# Fitting an antibody Fv to a CBS domain-containing protein

The site on this CBS domain-containing protein from Actinomycetes posed a mixed chemical problem. Its loops offered small side chains and exposed backbone, while an adjoining helix set charged residues beside a leucine. A binder had to cover the nonpolar surface without leaving buried polar groups unpaired.

Target: MRARDLAVPFPTITVATSVLEAARLLAGHNLPGLIVVDAAGCPVTVLPGTQVLRLVIPGYCREDPTLARMIDEPSADMFLRGAEGRTVADLLPSERPEPPVVAPEATVLEVAAVMAQKRSPLVAVAPPRRPMVGGITLDALLDRMLAA

Starting Fv: VH: QVQLQQSDAELVKPGASVKISCKASGYTSTSLESHWAKQKPEQGLEWIGYINLLLGTAKYNEKFKGKATLTADKSSSTAYMQLNSLTSEDSAVYFCKRDGSSHWGQGTTLTVSS VL: DIQMTQSPASLSVSVGETVTITCRASENINKELAWYQQKQGKSPQLLVYAASKLADGVPSRFSGSGSGTQYSLKINSLQSEDFGSYYCQHEHTSPTTFGGGTRLEIK

In silico complex, binder last:
């Protein structure tokens, strides 16, 4: 079994996608993360849902979560509104590490290794510098490995 | 490979409405943002708006608010653009494009003729 | 919204010449810019993305450059198949607007 056999259609976004739309996709569609593609359709990165949260909460709450208790609901709404106008590009580091991407011919073990190495619950399946052919979730991978 | 299929050319009378479709297949169906552009003969491209197929949220160029309405059917990966109250100024080729795709739809020619 | 100003609007040149087309954005778009070629009666085709990366299958005589608000597409040693229209589009934020286009004609 190869990565192309496990891959399923998976929704993609771009760097121009707003942070609020990205957050709504994660929340509304139970996605483990988002696959970001460039204008050519090639995977640029995978954003785990926790990475999107980093933009919608204040930095001091990330450093000390107990400070979030001190923020009432109207103040929290103000922070969420402050994320309006920001895009996925604002989440991406200037230095881009290798994204969790596997070739369509990758083995199941190779997929698992990439997920573990990148600490990603999701990998994109794409030939080198070619459009994405699908995604593989950790849940789908484990289901196949354990069912065999 | 071309993976965006638009509906056929339309010839309509002033005052009518038209609905243009754009169906993605293959891996382009995973791109969530469907963009639309207008091109009058021998003129440039004019951005109309986009729709997110999963969220159903749309944004429009101010010039097209009230003229265009974007909708989507996420189960078929099809985006739609309805153009209302047609006049001769609406005669153009209309293109769709998915963000994160290297290809555009083939274009749909709309002719508004009395 | 970000405005894209493209120049020149049209250009008459001969095969073998070198052409430069420019786009100016109304604000910093951080190299998030694409260039498209459109031949008469056809849909646009991607040439360059991220300001300077060539799309798959695009000849190396095409190159993109720029940063901030100023961007250029250069076509070295024009071939007969290069005549047509060229458009820039920023990809920085929605709405991802287009430049006005450049019509490239044979002299």
């Amino acid at each position: 079994m190869r990565a192309r056999d496990l891959a399923v259609p998976f929704p993609t976004i771009t760097v121009a996608t707003s942070v609020l739309e990205a957050a709504r996709l994660l929340a509304g569609h139970n996605l483990p993360g988002l696959i970001v593609v460039d204008a050519a359709g090639c995977p640029v990165t995978v954003l785990p849902g926790t990475q999107v949260l980093r933009l919608v909460i204040p930095g001091y709450c990330r450093e000390d979560p107990t400070l979030a208790r001190m923020i009432d609901e109207p103040s929290a709404d103000m922070f969420l509104r402050g994320a309006e106008g920001r895009t996925v590009a604002d989440l991406l580091p200037s230095e881009r590490p290798e994204p969790p991407v596997v070739a369509p011919e990758a083995t199941v073990l190779e997929v698992a290794a990439v997920m573990a190495q990148k600490r990603s619950p999701l990998v994109a399946v794409a030939p080198p510098r070619r459009p994405m052919v699908g995604g593989i979730t950790l849940d789908a991978l484990l289901d196949r490995m354990l069912a065999a | 490979q071309v993976q965006l299929q638009q509906s056929d050319a339309e010839l309509v009378k002033p005052g009518a409405s038209v609905k243009i479709s754009c169906k993605a297949s293959g891996y382009t169906s995973t791109s969530l943002e469907s963009h639309w552009a207008k091109q009058k003969p021998e003129q440039g491209l004019e951005w109309i708006g986009y729709i997110n197929l999963l969220l159903g949220t749309a944004k429009y160029n101010e010039k097209f608010k009230g003229k265009a309405t974007l909708t989507a059917d996420k189960s078929s990966s099809t985006a739609y653009m309805q153009l209302n109250s047609l006049t001769s100024e609406d005669s153009a080729v209309y293109f769709c494009k998915r963000d994160g795709s290297s290809h555009w739809g083939q274009g749909t020619t709309l002719t508004v003729s009395s | 919204d970000i405005q894209m100003t493209q120049s020149p609007a049209s250009l008459s040149v001969s095969v073998g010449e070198t052409v430069t087309i420019t786009c100016r954005a109304s604000e910093n778009i951080n190299k998030e810019l694409a260039w498209y070629q459109q031949k008469q009666g056809k849909s646009p085709q991607l040439l360059v993305y991220a300001a300077s990366k060539l799309a798959d299958g695009v000849p190396s005589r095409f190159s993109g450059s720029g940063s901030g608000t100023q961007y250029s597409l250069k076509i070295n040693s024009l071939q007969s198949e290069d005549f047509g229209s060229y458009y820039c589009q920023h990809e920085h934020t929605s709405p991802t607007t287009f430049g006005g286009g450049t019509r490239l004609e044979i002299k």

Every structure and binding outcome here was computed, and none was measured. Binder residues carry H: (heavy) or L: (light), and target residues have no prefix. Numbering is sequential along each chain rather than by an antibody scheme. Each round mutated the best design so far, called the parent sequence.

## Round 1: H:Y27->F + H:Y50->W

Predicted binding after H:Y27->F + H:Y50->W deteriorated sharply. H:Y27 had grazed M132 and V133, and H:Y50 had hydrogen-bonded to E21. The variant could not be placed reliably, so loss of the bond to E21 was only a plausible cause.

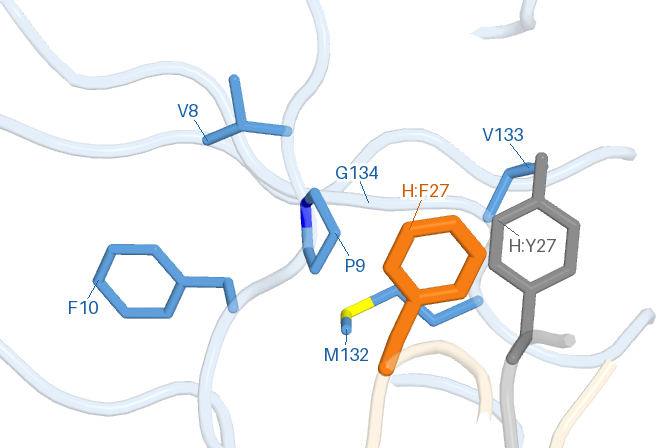
H:Y27->F near F10, M132 and V133, with the old side chain gray, the new one orange and target residues blue. The close-ups each come from a single predicted structure, whose polar contacts are dashed; the description keeps to bonds found in a majority of the models.

## Round 2: H:T30->K + H:D99->E

The H:T30->K + H:D99->E variant was predicted to engage the target far less strongly than the parent sequence did. H:T30 had rested against P9 and F10 and hydrogen-bonded to T12, while H:D99 lay against T14. Longer side chains may have crowded this loop, but no dependable structure emerged to show it.

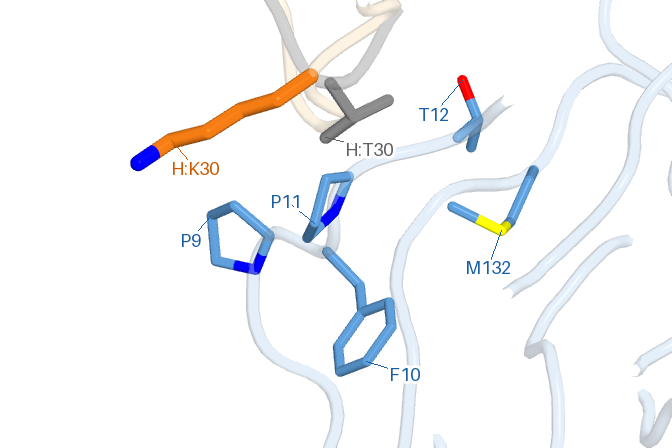
H:T30->K beside P9, F10 and T12.

## Round 3: L:N30->R + L:T93->R

Compared with the parent sequence, the binder carrying L:N30->R + L:T93->R showed a gain in predicted affinity. L:N30 had lacked a consistent partner, whereas L:R30 formed a salt bridge with D90. L:T93 had skimmed A16 and T87, and L:R93 only brushed T87. Elsewhere, H:S101 gained a backbone hydrogen bond with A39. Arginine's reach to the carboxylate seemed the likelier contribution, though neither mutation was tested alone. Both were carried forward.

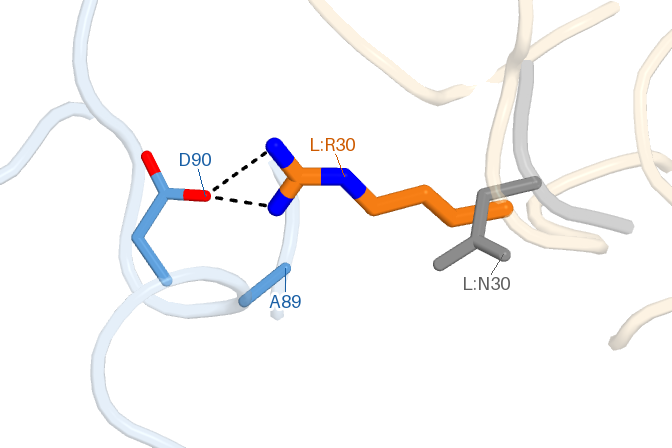
L:N30->R beside A89 and D90.

## Round 4: H:Y27->M + H:L55->Q

With H:Y27->M + H:L55->Q installed, the Fv was modelled as a much inferior binder. H:Y27 had leaned on V133, and H:L55 on E21, R24 and L25. No trustworthy complex resulted. A polar amide may have been a poor cover for L25 and the aliphatic stems of its charged neighbours.

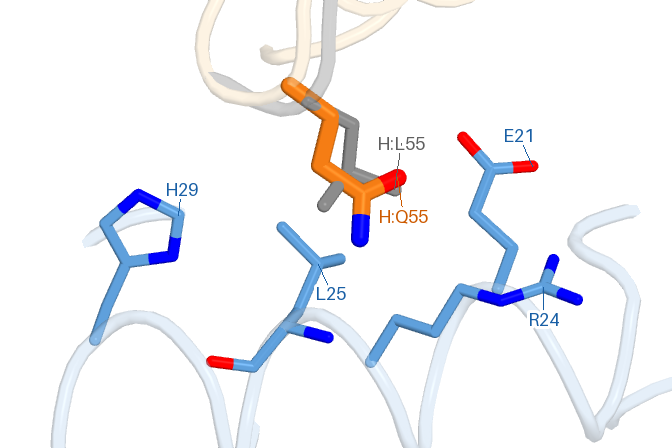
H:L55->Q beside E21, R24 and L25.

## Round 5: H:L55->M + H:G100->F

Computed binding under H:L55->M + H:G100->F was severely impaired. H:L55 had covered the helix and H:G100 had shared a backbone hydrogen bond with G41, but the variant found no settled position. Methionine remained nonpolar, which cast suspicion on the bulky ring replacing glycine, although either change could have been responsible.

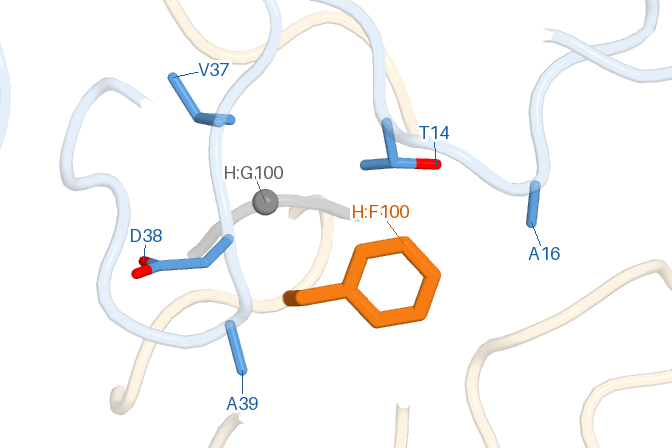
H:G100->F near T14, V37, D38 and A39.

## Round 6: H:L55->N + H:G100->K

Modelled binding after H:L55->N + H:G100->K deteriorated. The Fv docked differently, and H:N55 kept none of leucine's helix contacts. In place of glycine's bond to G41, H:K100 formed a salt bridge with E21 but also approached the positive R24. The new ion pair apparently did not repay what was lost.

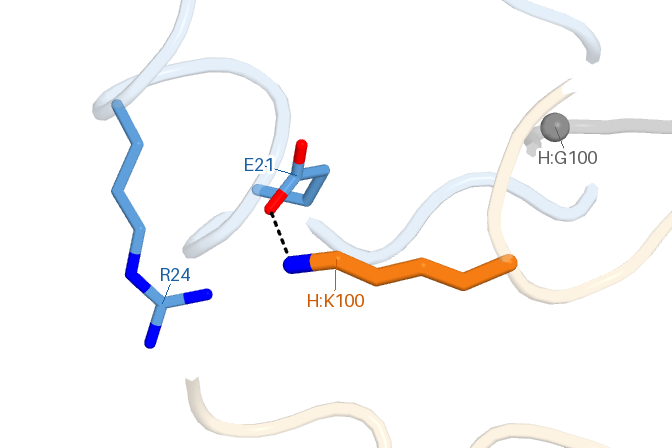
H:G100->K near E21 and R24, with the old binder laid onto the new pose.

## Round 7: H:Y50->F + H:L55->K

The H:Y50->F + H:L55->K variant was expected to engage the target far less strongly than the parent sequence did. Phenylalanine lacked the hydroxyl with which H:Y50 could bond to E21, and lysine brought positive charge where leucine had touched R24 and L25. Both explanations stayed tentative because the variant's placement was uncertain.

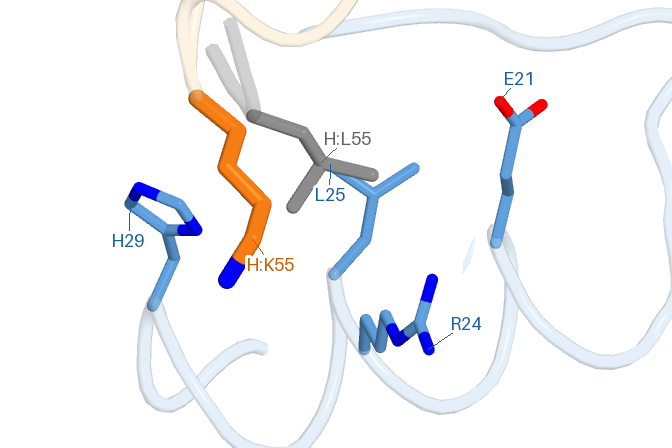
H:L55->K near E21, R24 and L25, with the variant laid onto the earlier design's pose.

## Round 8: H:S31->G + H:L32->V

Relative to the parent sequence, the binder carrying H:S31->G + H:L32->V gained predicted affinity. H:S31 had only grazed T12, whereas H:G31 made a backbone hydrogen bond to it. H:V32 kept leucine's contact with P11, gave up L25 and paired its backbone with that of T12. Smaller residues may have let the main chains fit together better.

H:N52 also gained a hydrogen bond to E21, while the bonds from H:E33 to T17 and H:T57 to E21 disappeared, as did the contact of H:T30 with P9. Both mutations joined the parent sequence.

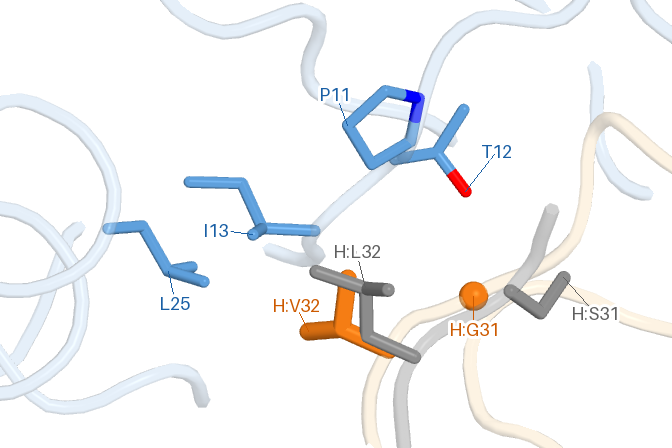
H:S31->G + H:L32->V beside P11, T12 and L25.

## Round 9: H:N52->Q + H:L54->I

With H:N52->Q + H:L54->I installed, the Fv was predicted to be an inferior binder. H:Q52 traded the hydrogen bond to E21 for contact with L25, and H:I54 added H29 to leucine's partners, P11 and L25. H:T28 gained bonds to F10 and M132, and H:S29 met T12, but H:T30 and H:G31 lost bonds to T12, and H:V32 left P11. The new contacts seemed worth less than those displaced.

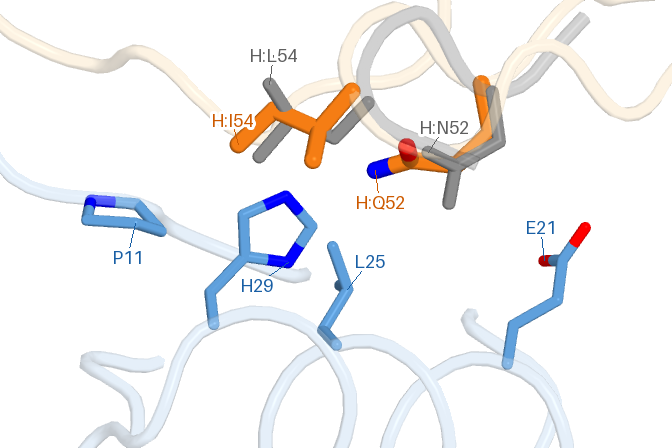
H:N52->Q + H:L54->I among P11, E21, L25 and H29.

## Round 10: H:G100->K + L:D56->M

Predicted binding under H:G100->K + L:D56->M was greatly impaired. H:G100 had bonded to the backbone of G41, and L:D56 had formed a salt bridge with R130 that methionine could not reproduce. Without a credible complex, that loss could not be separated from possible crowding by lysine.

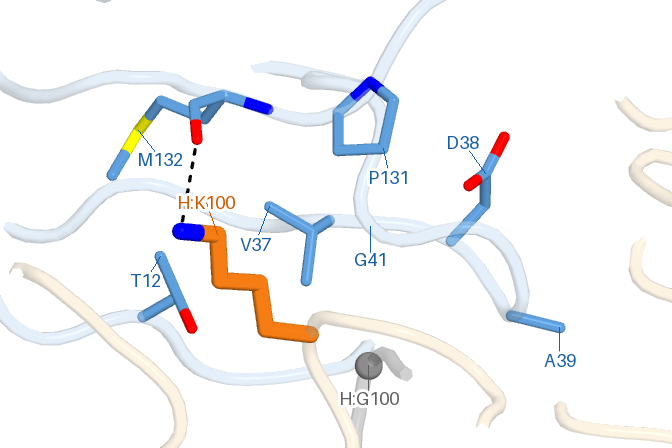
H:G100->K near V37, D38, A39 and G41.

## Round 11: H:E33->H + L:H92->L

Computed binding after H:E33->H + L:H92->L improved. H:E33 had held a negative charge close to E21, whereas H:H33 hydrogen-bonded to that carboxylate and nestled against both it and T17. L:L92 kept histidine's glancing contacts with V15, A16 and T87 and also brushed A89. H:L55 lost contact with E21, and H:S102 lost a backbone bond with A39. Replacing repulsion with a hydrogen bond was the likeliest explanation, though it was not isolated. Both mutations were kept.

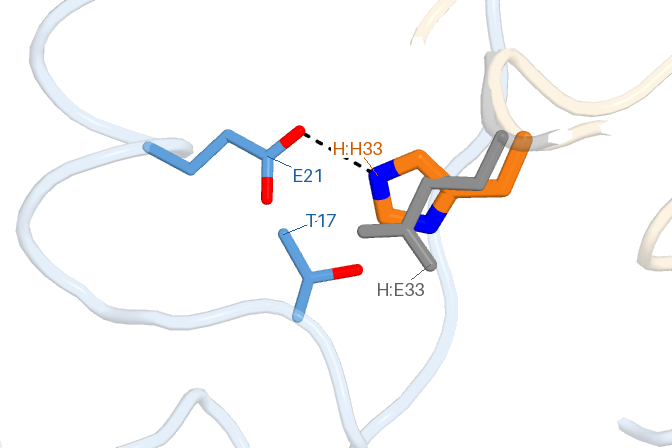
H:E33->H beside T17 and E21.

## Round 12: H:S102->V + L:S94->Y

The H:S102->V + L:S94->Y variant was predicted to engage the target about as strongly as the parent sequence did. H:S102 had skimmed A39, and H:V102 sat against A40. L:Y94 reached A16, where serine had made no lasting contact, while H:N52 lost its packing against E21. These changes may have cancelled out, and the pair was not kept.

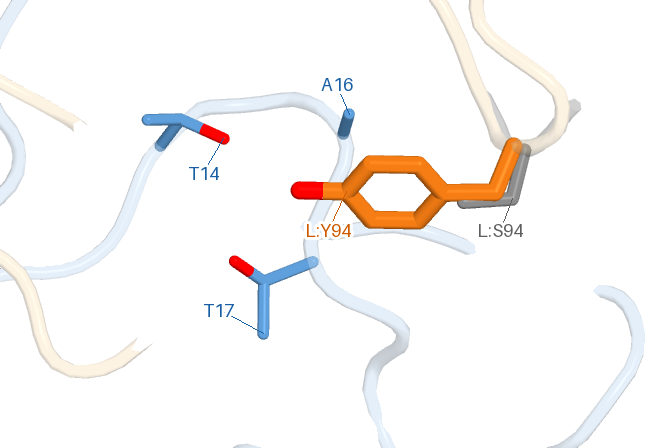
L:S94->Y near T14, A16 and T17.

## Round 13: H:S29->T + H:H33->F

Compared with the parent sequence, the binder carrying H:S29->T + H:H33->F showed a loss of modelled affinity. H:S29 had lacked a regular partner, and H:T29 merely grazed F10. H:F33 still lay against T17 and E21 and added L25, but could not hydrogen-bond. H:V32 also reached L25, while H:N52 lost its packing against E21. Extra nonpolar contact apparently did not replace a polar partner for the carboxylate.

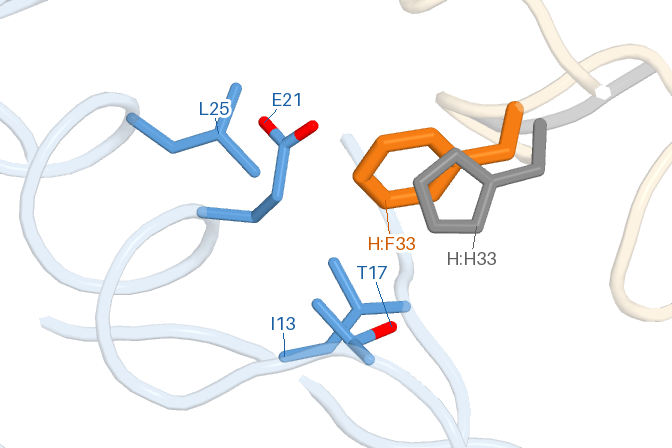
H:H33->F among T17, E21 and L25.

## Round 14: H:Y50->K + H:L54->A

With H:Y50->K + H:L54->A installed, the Fv was computed to be a far inferior binder. Tyrosine had pressed against E21 and hydrogen-bonded to it, whereas H:K50 hardly met it despite the opposite charge. H:A54 exchanged leucine's packing against P11, L25 and H29 for a backbone hydrogen bond to H29. H:K74 also bonded to H29 and H:V32 settled against T12, while L:L46 left A40. The lost coverage probably outweighed these additions.

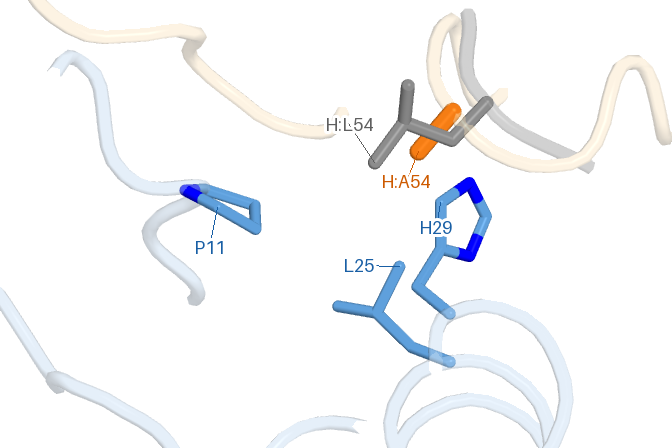
H:L54->A beside P11, L25 and H29.

## The resulting design

The best design combined L:N30->R + L:T93->R + H:S31->G + H:L32->V + H:E33->H + L:H92->L. It was predicted to bind far better than the starting Fv, and its interface was modelled with confidence.

Final Fv: VH: QVQLQQSDAELVKPGASVKISCKASGYTSTGVHSHWAKQKPEQGLEWIGYINLLLGTAKYNEKFKGKATLTADKSSSTAYMQLNSLTSEDSAVYFCKRDGSSHWGQGTTLTVSS VL: DIQMTQSPASLSVSVGETVTITCRASENIRKELAWYQQKQGKSPQLLVYAASKLADGVPSRFSGSGSGTQYSLKINSLQSEDFGSYYCQHELRSPTTFGGGTRLEIK

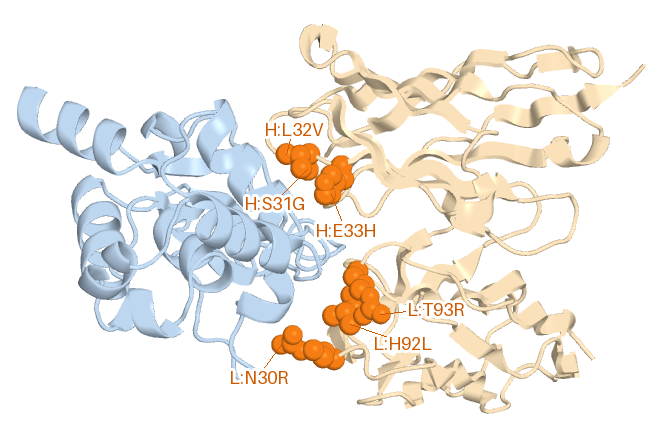
The whole final complex, with the target pale blue, the binder pale orange and side chains that differ from the start as orange spheres.

## What this target wanted

Because mutations came in pairs, preferences at single positions remained inferences. The predictions favored surrounding E21 with hydrogen-bond donors of suitable reach: H:H33, H:Y50 and H:N52. Beside them, leucines H:L54 and H:L55 covered P11, R24, L25 and H29.

Along the target's loops, the predictions favored compact residues that allowed backbone hydrogen bonds, with H:G31 and H:V32 at T12 and H:G100 at G41. H:D99 rested on T14, and L:L46 and L:Y49 covered A39 and A40. Complementary charges completed the interface, pairing L:R30 with D90 and L:E32 with R96.

The predictions argued against placing an acid beside E21, removing or reshaping its donors, replacing either helix-facing leucine, or adding bulk at H:G100. Added contacts tended not to help when they displaced the hydrogen bonds to E21 and T12 that this design relied on.